Editing a minibinder against a putative trehalose operon repressor

The target was the putative trehalose operon repressor of Clostridioides difficile.

Target sequence, possibly a single domain of the protein: MLENSCSNDFFLNMHNFKGVESIVEDKKVNTATSVLHFSKILIDNKLSKKTGFKVGSEVYYLHRLRYIDNIPKILDINYFLCSIVRDLDVSIAQGSIYKYIEECLGTKIVSSRKIFKIEKATELELKTLPLNDYNCVGVIKNSVYTDDGKLFEYTESKHTPETFVFMDVTQRY

Starting binder sequence: SVDARVEELRDLVRRAGRPDVPSQALIYGYGAAWMLAYSLPDDDPRKATLERFIDALWAATERRAQ

Structure prediction before any mutation:
């Protein structure tokens, strides 16, 4: 079960690949996703350096605004490899994309690499997230791999500072 | 068509304050307005209309969250 340190908001679970919808299902709250952008693009040199996809890869490029109890909490900028995440569309993207990948496509998701940082809020984040007086967002840069080690997702998840809480428990022996 | 999608969004905006309109419809409509606006050429006069719909749907959803 996921909680942040200051409220009843969710927090990040570093040990599984559940999306916001899965975590929220455990808490029995309402979720929704607004798809603000959906296209297919080819990865150029600049995007290859950013995302880790090979130049020339075809990816779905999405902006997804995720809500908990009618409050926008997370803006996702997603890149999904079309050859693995086949036949993605807006309707699927309005729900759990990981559920689609695992249940409809049968693809096994086994690892991810996450980088956490603070970034200045962009115009999109200022317009779509309730940042109040903050001028920045918490960013999780997530690279996700199949069981044969193939990169199929790069996502930047933009969080309000109030909900951007990371907890790690380390035991010394 | 584009004009048909604009009219569907206009109708949603007109009804957005009614309590019988689900929040999910406002949230999905907000996304649809964004996608339609950015699909149009920069000089299309319907972009300004869709940006007004974006703002209205945002405000309606925000009121539901309070």
């Amino acid at each position: 079960m996921l909680e942040n340190s200051c409220s009843n908001d969710f927090f990040l679970n570093m040990h599984n690949f559940k999306g916001v919808e899965s975590i929220v299902e455990d808490k029995k709250v309402n979720t929704a996703t607004s798809v603000l952008h959906f296209s297919k693009i080819l990865i150029d040199n600049k995007l290859s350096k950013k995302t880790g996809f090979k130049v020339g890869s075809e990816v779905y490029y999405l902006h997804r605004l995720r809500y908990i109890d009618n409050i926008p909490k997370i803006l996702d900028i997603n890149y999904f490899l079309c050859s693995i995440v086949r036949d993605l569309d807006v309707s699927i993207a309005q729900g759990s994309i990981y559920k689609y990948i695992e249940e409809c496509l049968g693809t096994k998701i086994v690892s991810s690499r996450k980088i956490f940082k603070i970034e200045k809020a962009t115009e999109l984040e200022l317009k779509t997230l309730p940042l109040n007086d903050y001028n920045c967002v918490g960013v999780i840069k997530n690279s996700v791999y199949t069981d044969d080690g193939k990169l199929f997702e790069y996502t930047e998840s933009k969080h309000t500072p109030e909900t951007f809480v990371f907890m790690d428990v380390t035991q010394r022996y | 068509s584009v004009d048909a999608r604009v009219e569907e969004l206009r109708d949603l905006v007109r009804r957005a304050g009614r309590p019988d309109v689900p929040s999910q419809a406002l949230i999905y409509g907000y996304g649809a307005a964004w996608m339609l606006a950015y699909s149009l050429p920069d000089d299309d006069p319907r972009k300004a209309t869709l940006e007004r719909f974006i703002d209205a749907l945002w405000a309606a959803t925000e009121r539901r969250a309070q």

All structures and outcomes described here were predicted by a model, and none was measured in an experiment.

The first step, Y28N, was predicted to bind far worse than the starting design. Tyr28, in the binder's second helix, had rested against the target's Gln94, and with asparagine there the binder could not be placed reliably. Asparagine is shorter and more polar than tyrosine, so it may have lacked the broad surface needed to cover that glutamine.

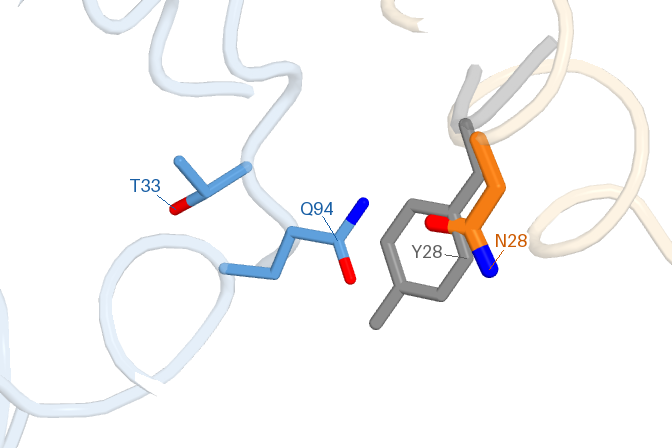
Y28N near target Thr33 and Gln94, with the old side chain in gray, the new one in orange and target residues in blue. Each close-up shows one of several predicted models, with close polar atoms joined by dashes; some don't hold up in repeat predictions, and the text doesn't count them.

The second step combined G31A, W58Y and R64E, which together were expected to hurt badly. In the starting binder, the Gly31 backbone had hydrogen-bonded to target Ser34, Trp58 had lain against target Pro72 and Thr128, and Arg64 had grazed target Asn70. The variant had no dependable bound structure. An added methyl group at position 31 might have crowded the target's strand, but the three effects could not be separated.

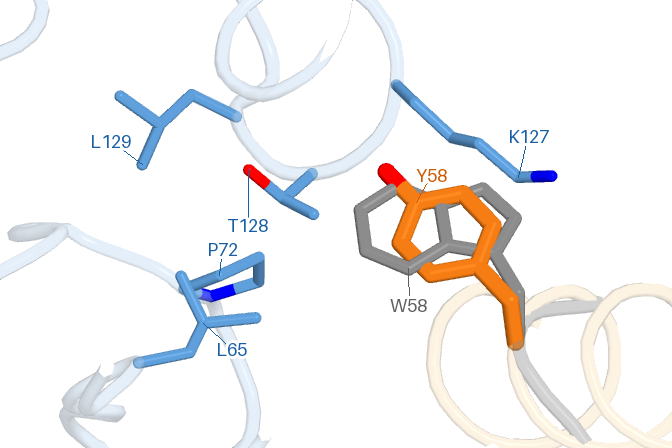
W58Y overlaid on the earlier design's pose, with target Pro72, Lys127 and Thr128.

In the third step, A65P was predicted to impair binding severely. Ala65, near the end of the binder's third helix, had touched Asn70 in a target loop, and no convincing complex emerged for the variant. Proline's rigid ring restricts the backbone and may have fitted poorly so close to that loop.

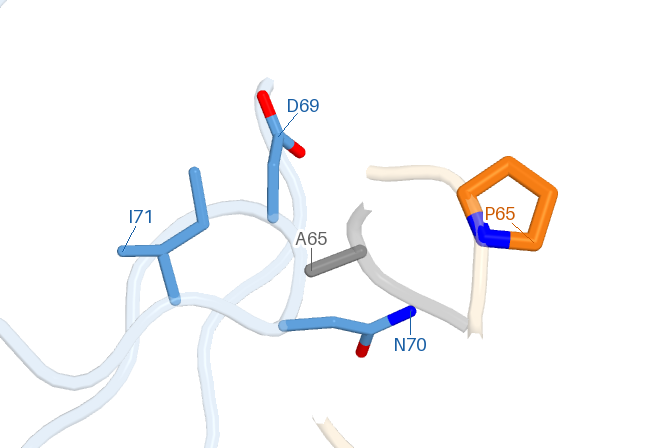
A65P overlaid on the earlier design's pose, beside target Asp69, Asn70 and Ile71.

The fourth step made Y28F, Y30M and D55T, giving a design predicted to bind far more weakly. Binder Tyr28 and Tyr30 had leaned on target Gln94 and Leu36 respectively, while binder Asp55 had just reached target Lys127. The new binder's placement was uncertain. Losing the ring at position 30 or the negative charge near the lysine could have mattered, though neither was tested alone.

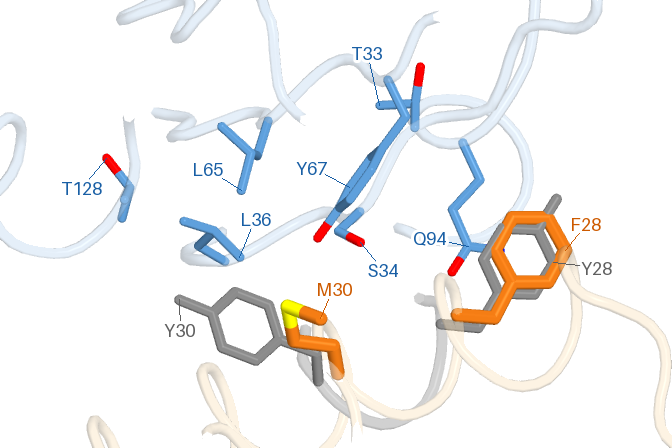
Y30M and Y28F, with target Leu36, Leu65, Tyr67 and Gln94.

With M35L, the fifth step, predicted binding stayed about the same. Like methionine, leucine at this second-helix position met Val35, Leu36 and His37 on a target strand and Val90 on a target helix. One hydrophobic side chain apparently stood in for another of similar size, although binder Ala65 lost its contact with target Asn70. The starting design remained the best design so far.

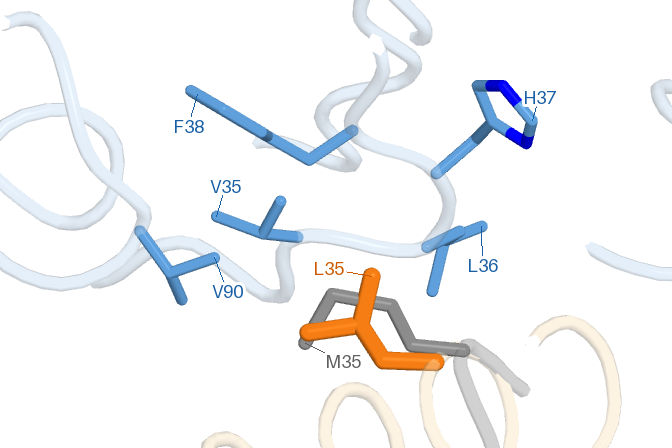
M35L among target Val35, Leu36, His37 and Val90.

The sixth step tried W58Y alone, and this variant was predicted to bind far better. Tyrosine kept the tryptophan's packing against target Pro72 and Thr128 and added a hydrogen bond to the Thr128 backbone. Binder Ala65 also gained contact with target Ile71. A ring tipped with a hydroxyl seemed well suited to a site offering both nonpolar surface and an accessible backbone group. W58Y was carried forward, and its result suggested that the trouble in the second step involved G31A, R64E or both.

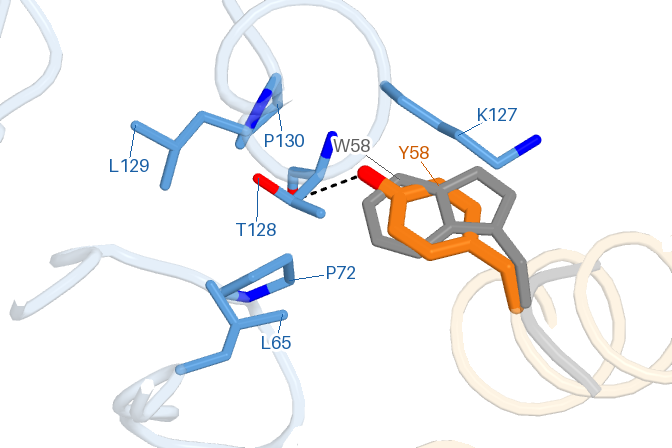
W58Y with target Pro72, Thr128, Leu129 and Pro130.

I54Y, R64H and A65G made up the seventh step and were expected to hurt greatly relative to the new best design so far. Binder Ile54 and Arg64 had only brushed target Lys127 and Asn70 respectively, and binder Ala65 had sat against target Asn70 and Ile71. A bulky tyrosine at position 54 may have been hard to accommodate, but without a trustworthy complex the cause stayed open.

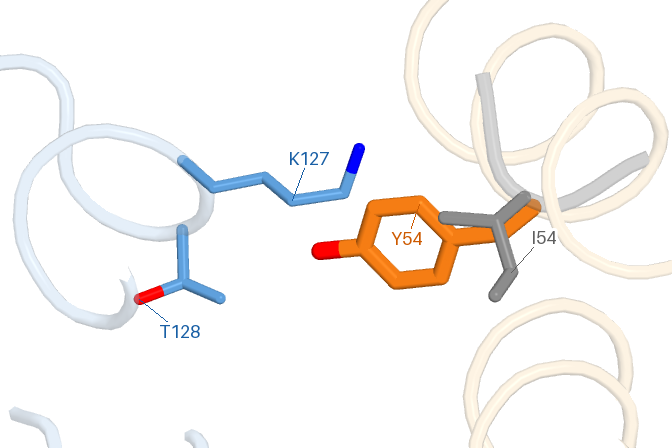
I54Y overlaid on the earlier design's pose, near target Lys127 and Thr128.

The eighth step paired T61I with E62R in the third helix and was predicted to improve binding. Binder Ile61 kept the threonine's contact with target Tyr67 but not with Asn70. Binder Arg62 reached target Pro72, whereas the glutamate had had no steady partner. Elsewhere, binder Ile27 gained contact with target Thr33, and binder Gly31 lost its backbone hydrogen bond to target Ser34. Isoleucine may have offered the tyrosine ring a better nonpolar partner, and arginine's long chain may have helped cover the proline. Both edits were kept, their separate contributions unknown.

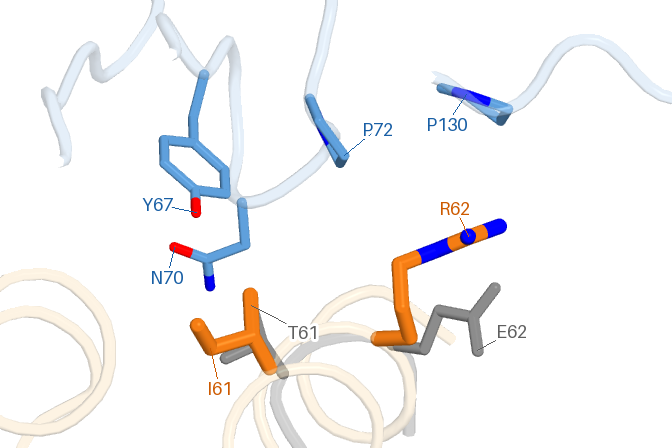
T61I and E62R, with target Tyr67, Asn70, Pro72 and Pro130.

In the ninth step, the Y58F variant was predicted to bind much more weakly. Phenylalanine still lay against target Pro72 and Thr128, but the hydrogen bond to the Thr128 backbone was gone, as was the contact of binder Arg62 with Pro72. Because the edit removed only a hydroxyl, it strongly suggested that this group accounted for much of tyrosine's advantage. Tyr58 stayed.

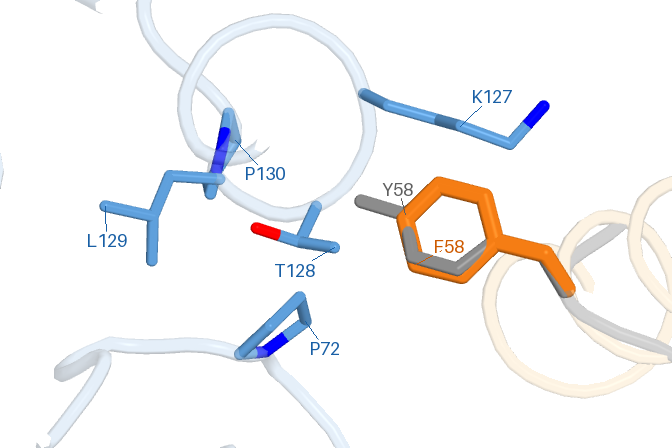
Y58F beside target Pro72, Lys127 and Thr128.

The tenth step, A65G on its own, was expected to help. Alanine had pressed against target Asn70, whereas glycine only skimmed target Asp69, Asn70 and Ile71, so the contacts did not readily explain the gain. A smaller, more flexible residue may have eased the fit of the helix end beside the loop, which would also agree with proline's poor showing. A65G joined the best design so far, and suspicion for the seventh step shifted toward I54Y and R64H.

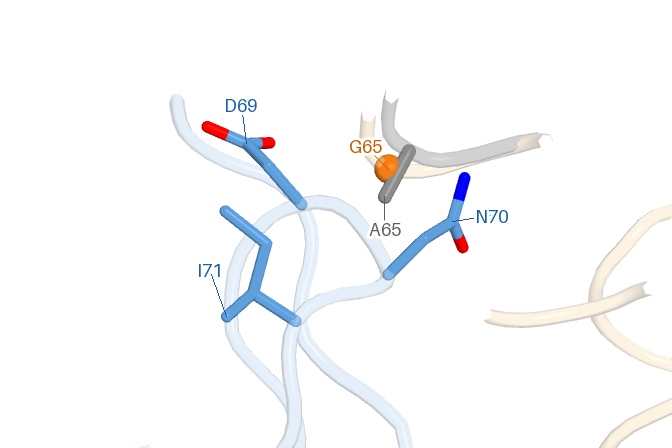
A65G next to target Asp69, Asn70 and Ile71.

The eleventh step brought M35P, Y58F and R64N, a set predicted to impair binding sharply. Binder Pro35 lost target Val90 and kept only a faint touch on Val35 and Leu36. Binder Phe58 lay along target Lys127, Thr128 and Leu129 without the hydrogen bond, and binder Asn64 gave up the arginine's contact with target Asn70. Hydrogen bonds from binder Ser23 to target Asn70 and from the binder's Ile27 backbone to target Ser34 also vanished, despite some new packing nearby. Proline probably distorted the second helix, compounding a hydroxyl loss that was already unfavorable alone.

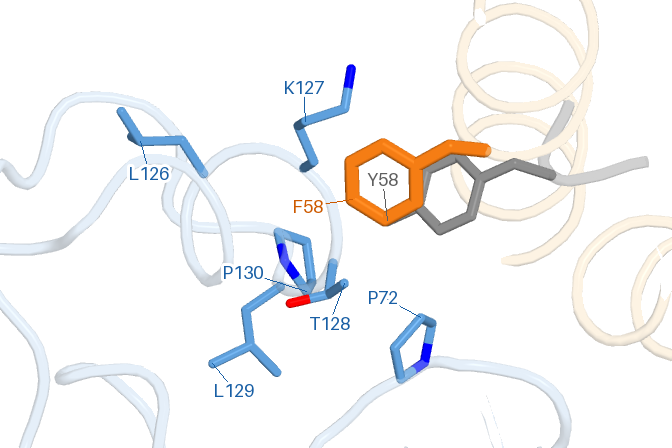
Y58F with target Pro72, Lys127, Thr128 and Leu129.

Y28F, the twelfth step, left predicted binding essentially unchanged and was not kept. Phenylalanine covered target Gln94 as tyrosine had. Taken with Y28N, this implied that the ring mattered at binder position 28 and the hydroxyl was dispensable, in contrast to position 58.

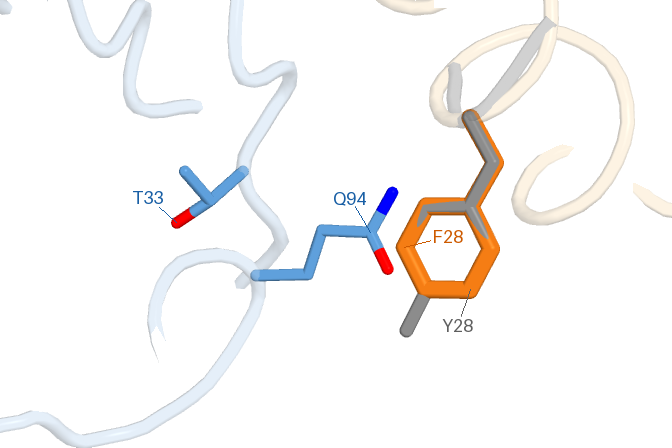
Y28F near target Thr33 and Gln94.

The thirteenth step introduced M35T, Y38H and E51V, and the result was predicted to bind worse. Binder Thr35 held target Leu36 but no longer reached Val35 or Val90, and binder His38 lost the tyrosine's contact with target His37. Position 51 had no steady partner before or after. Binder Asp55 also lost its salt bridge to target Lys127, although binder Tyr30 and Trp34 picked up target Ser34 and Thr128 respectively. The shorter side chains may have left the target's strand less well covered, but no edit was isolated.

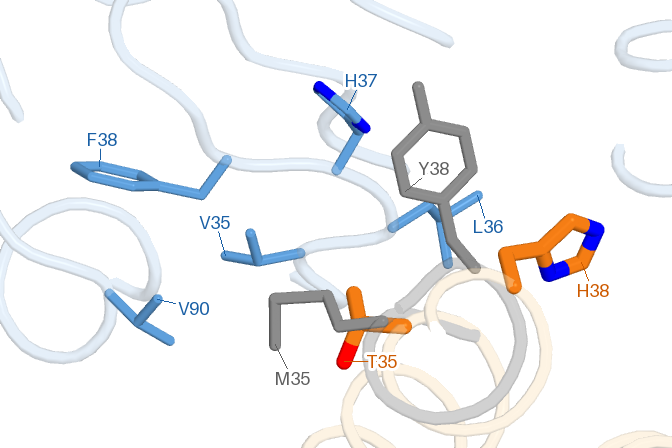
M35T and Y38H, with target Val35, Leu36, His37 and Val90.

After D20E, M35Q and A37L in the fourteenth step, the design was predicted to bind more tightly. Binder Gln35 preserved the packing against target Val90 and hydrogen-bonded to the backbone of target Val35, while its own backbone bonded to that of target Leu36. Binder Tyr38 gained contact with Leu36 and a hydrogen bond to target His63. Glutamine has roughly methionine's reach but ends in an amide, which plausibly suited the strand's exposed backbone. Binder positions 20, in a loop, and 37, in the second helix, made no lasting target contact in either form, though indirect effects remained possible. All three edits were carried forward.

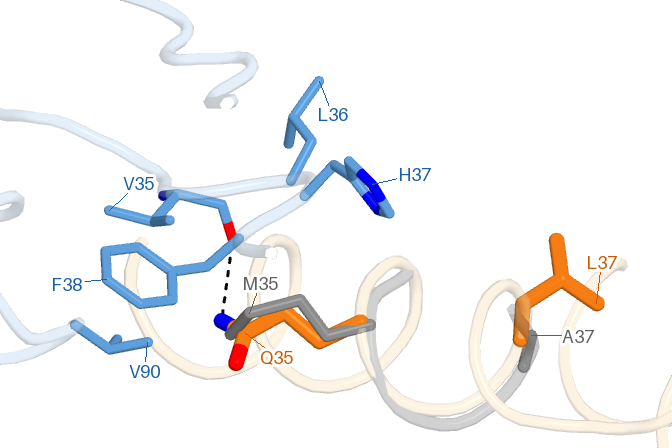
M35Q and A37L, with target Val35, Leu36, His37 and Val90.

The fifteenth step, G31S with Y38R and R64D, was expected to hurt a great deal. Binder Gly31 had lain just within reach of target Ser34, Val35 and Leu36. Binder Tyr38 had engaged target Leu36, His37 and His63, and binder Arg64 had rested on target Asn70. No reliable arrangement was found for the variant. As in the second step, position 31 grew and position 64 turned acidic, so either could have been responsible, as could the loss of the tyrosine.

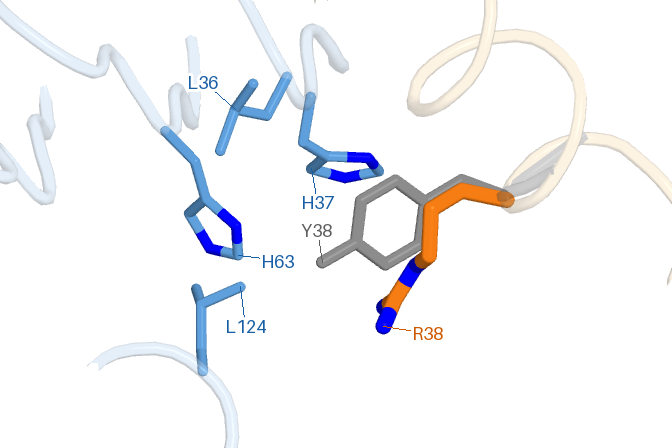
Y38R overlaid on the earlier design's pose, with target Leu36, His37, His63 and Leu124.

In the sixteenth step, Q24E made no appreciable difference to predicted binding. Neither glutamine nor glutamate at this second-helix position had a steady target contact, which probably explained why the added charge mattered little. The best design so far kept Gln24.

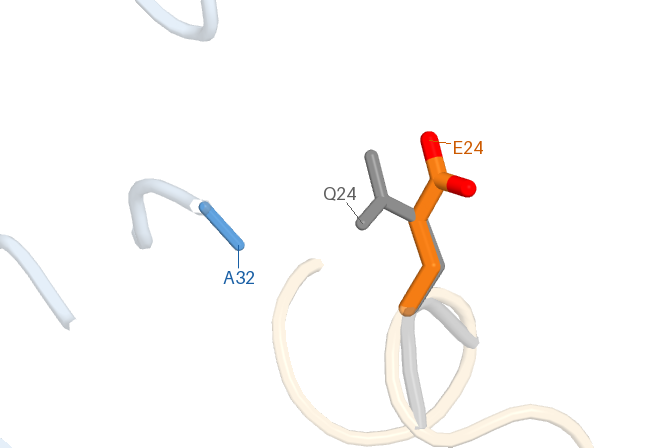
Q24E shown with target Ala32.

The seventeenth step combined Y38L, Y58I and R62H and was predicted to bind far worse. Binder Leu38 retained only target His37, and binder Ile58 touched target Thr128 without the hydrogen bond or the Pro72 contact. Binder His62 stayed against Pro72 and itself bonded to the Thr128 backbone, but this apparently did not compensate. Binder Ser23 and Gln35 also lost their hydrogen bonds to target Asn70 and Leu36 respectively. Replacing both tyrosines with smaller aliphatic residues may have shifted the wider interface, and the edits were dropped.

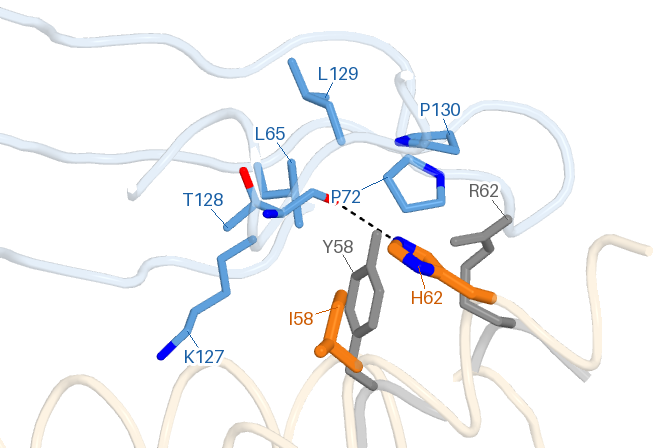
Y58I and R62H, with target Pro72, Lys127, Thr128 and Pro130.

The best design overall came from the fourteenth step. It carried D20E, M35Q, A37L, W58Y, T61I, E62R and A65G, and was predicted to bind far better than the start, with a confidently modelled interface.

Final binder sequence: SVDARVEELRDLVRRAGRPEVPSQALIYGYGAAWQLLYSLPDDDPRKATLERFIDALYAAIRRRGQ

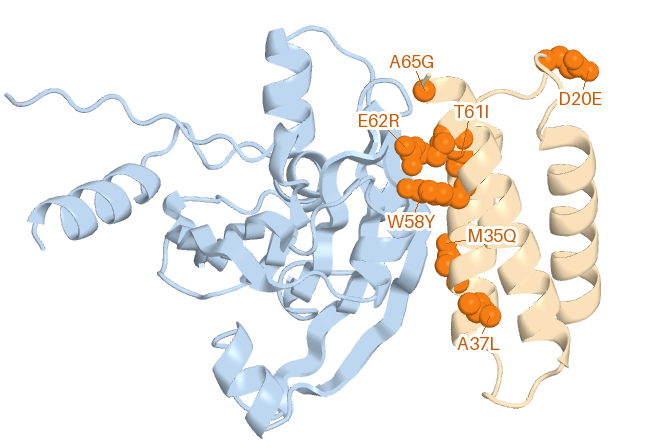
The whole final complex, with the target in pale blue, the binder in pale orange and side chains that differ from the start as orange spheres.

Against this target, the predictions most clearly favored tyrosine at binder position 58, with its ring against target Pro72 and Thr128 and a hydrogen bond to the Thr128 backbone. Along the same helix they favored Ile61 and Arg62 as a pair, facing target Tyr67 and Pro72, and glycine at position 65. On the second helix they favored an aromatic ring at position 28 and a side chain at position 35 long enough to reach target Val90, with glutamine adding backbone bonds in the best combination. Keeping binder Tyr30, Gly31, Tyr38, Asp55 and Arg64 looked prudent, although each was changed only alongside other edits. Binder Ser23, Ile27 and Trp34 were never varied but also carried the modelled interface, the serine through a hydrogen bond and the others mainly through nonpolar packing. The predictions disfavored asparagine at position 28, proline at position 65 and loss of the hydroxyl at position 58, along with combinations that enlarged position 31, replaced Tyr38 or put proline or threonine at position 35.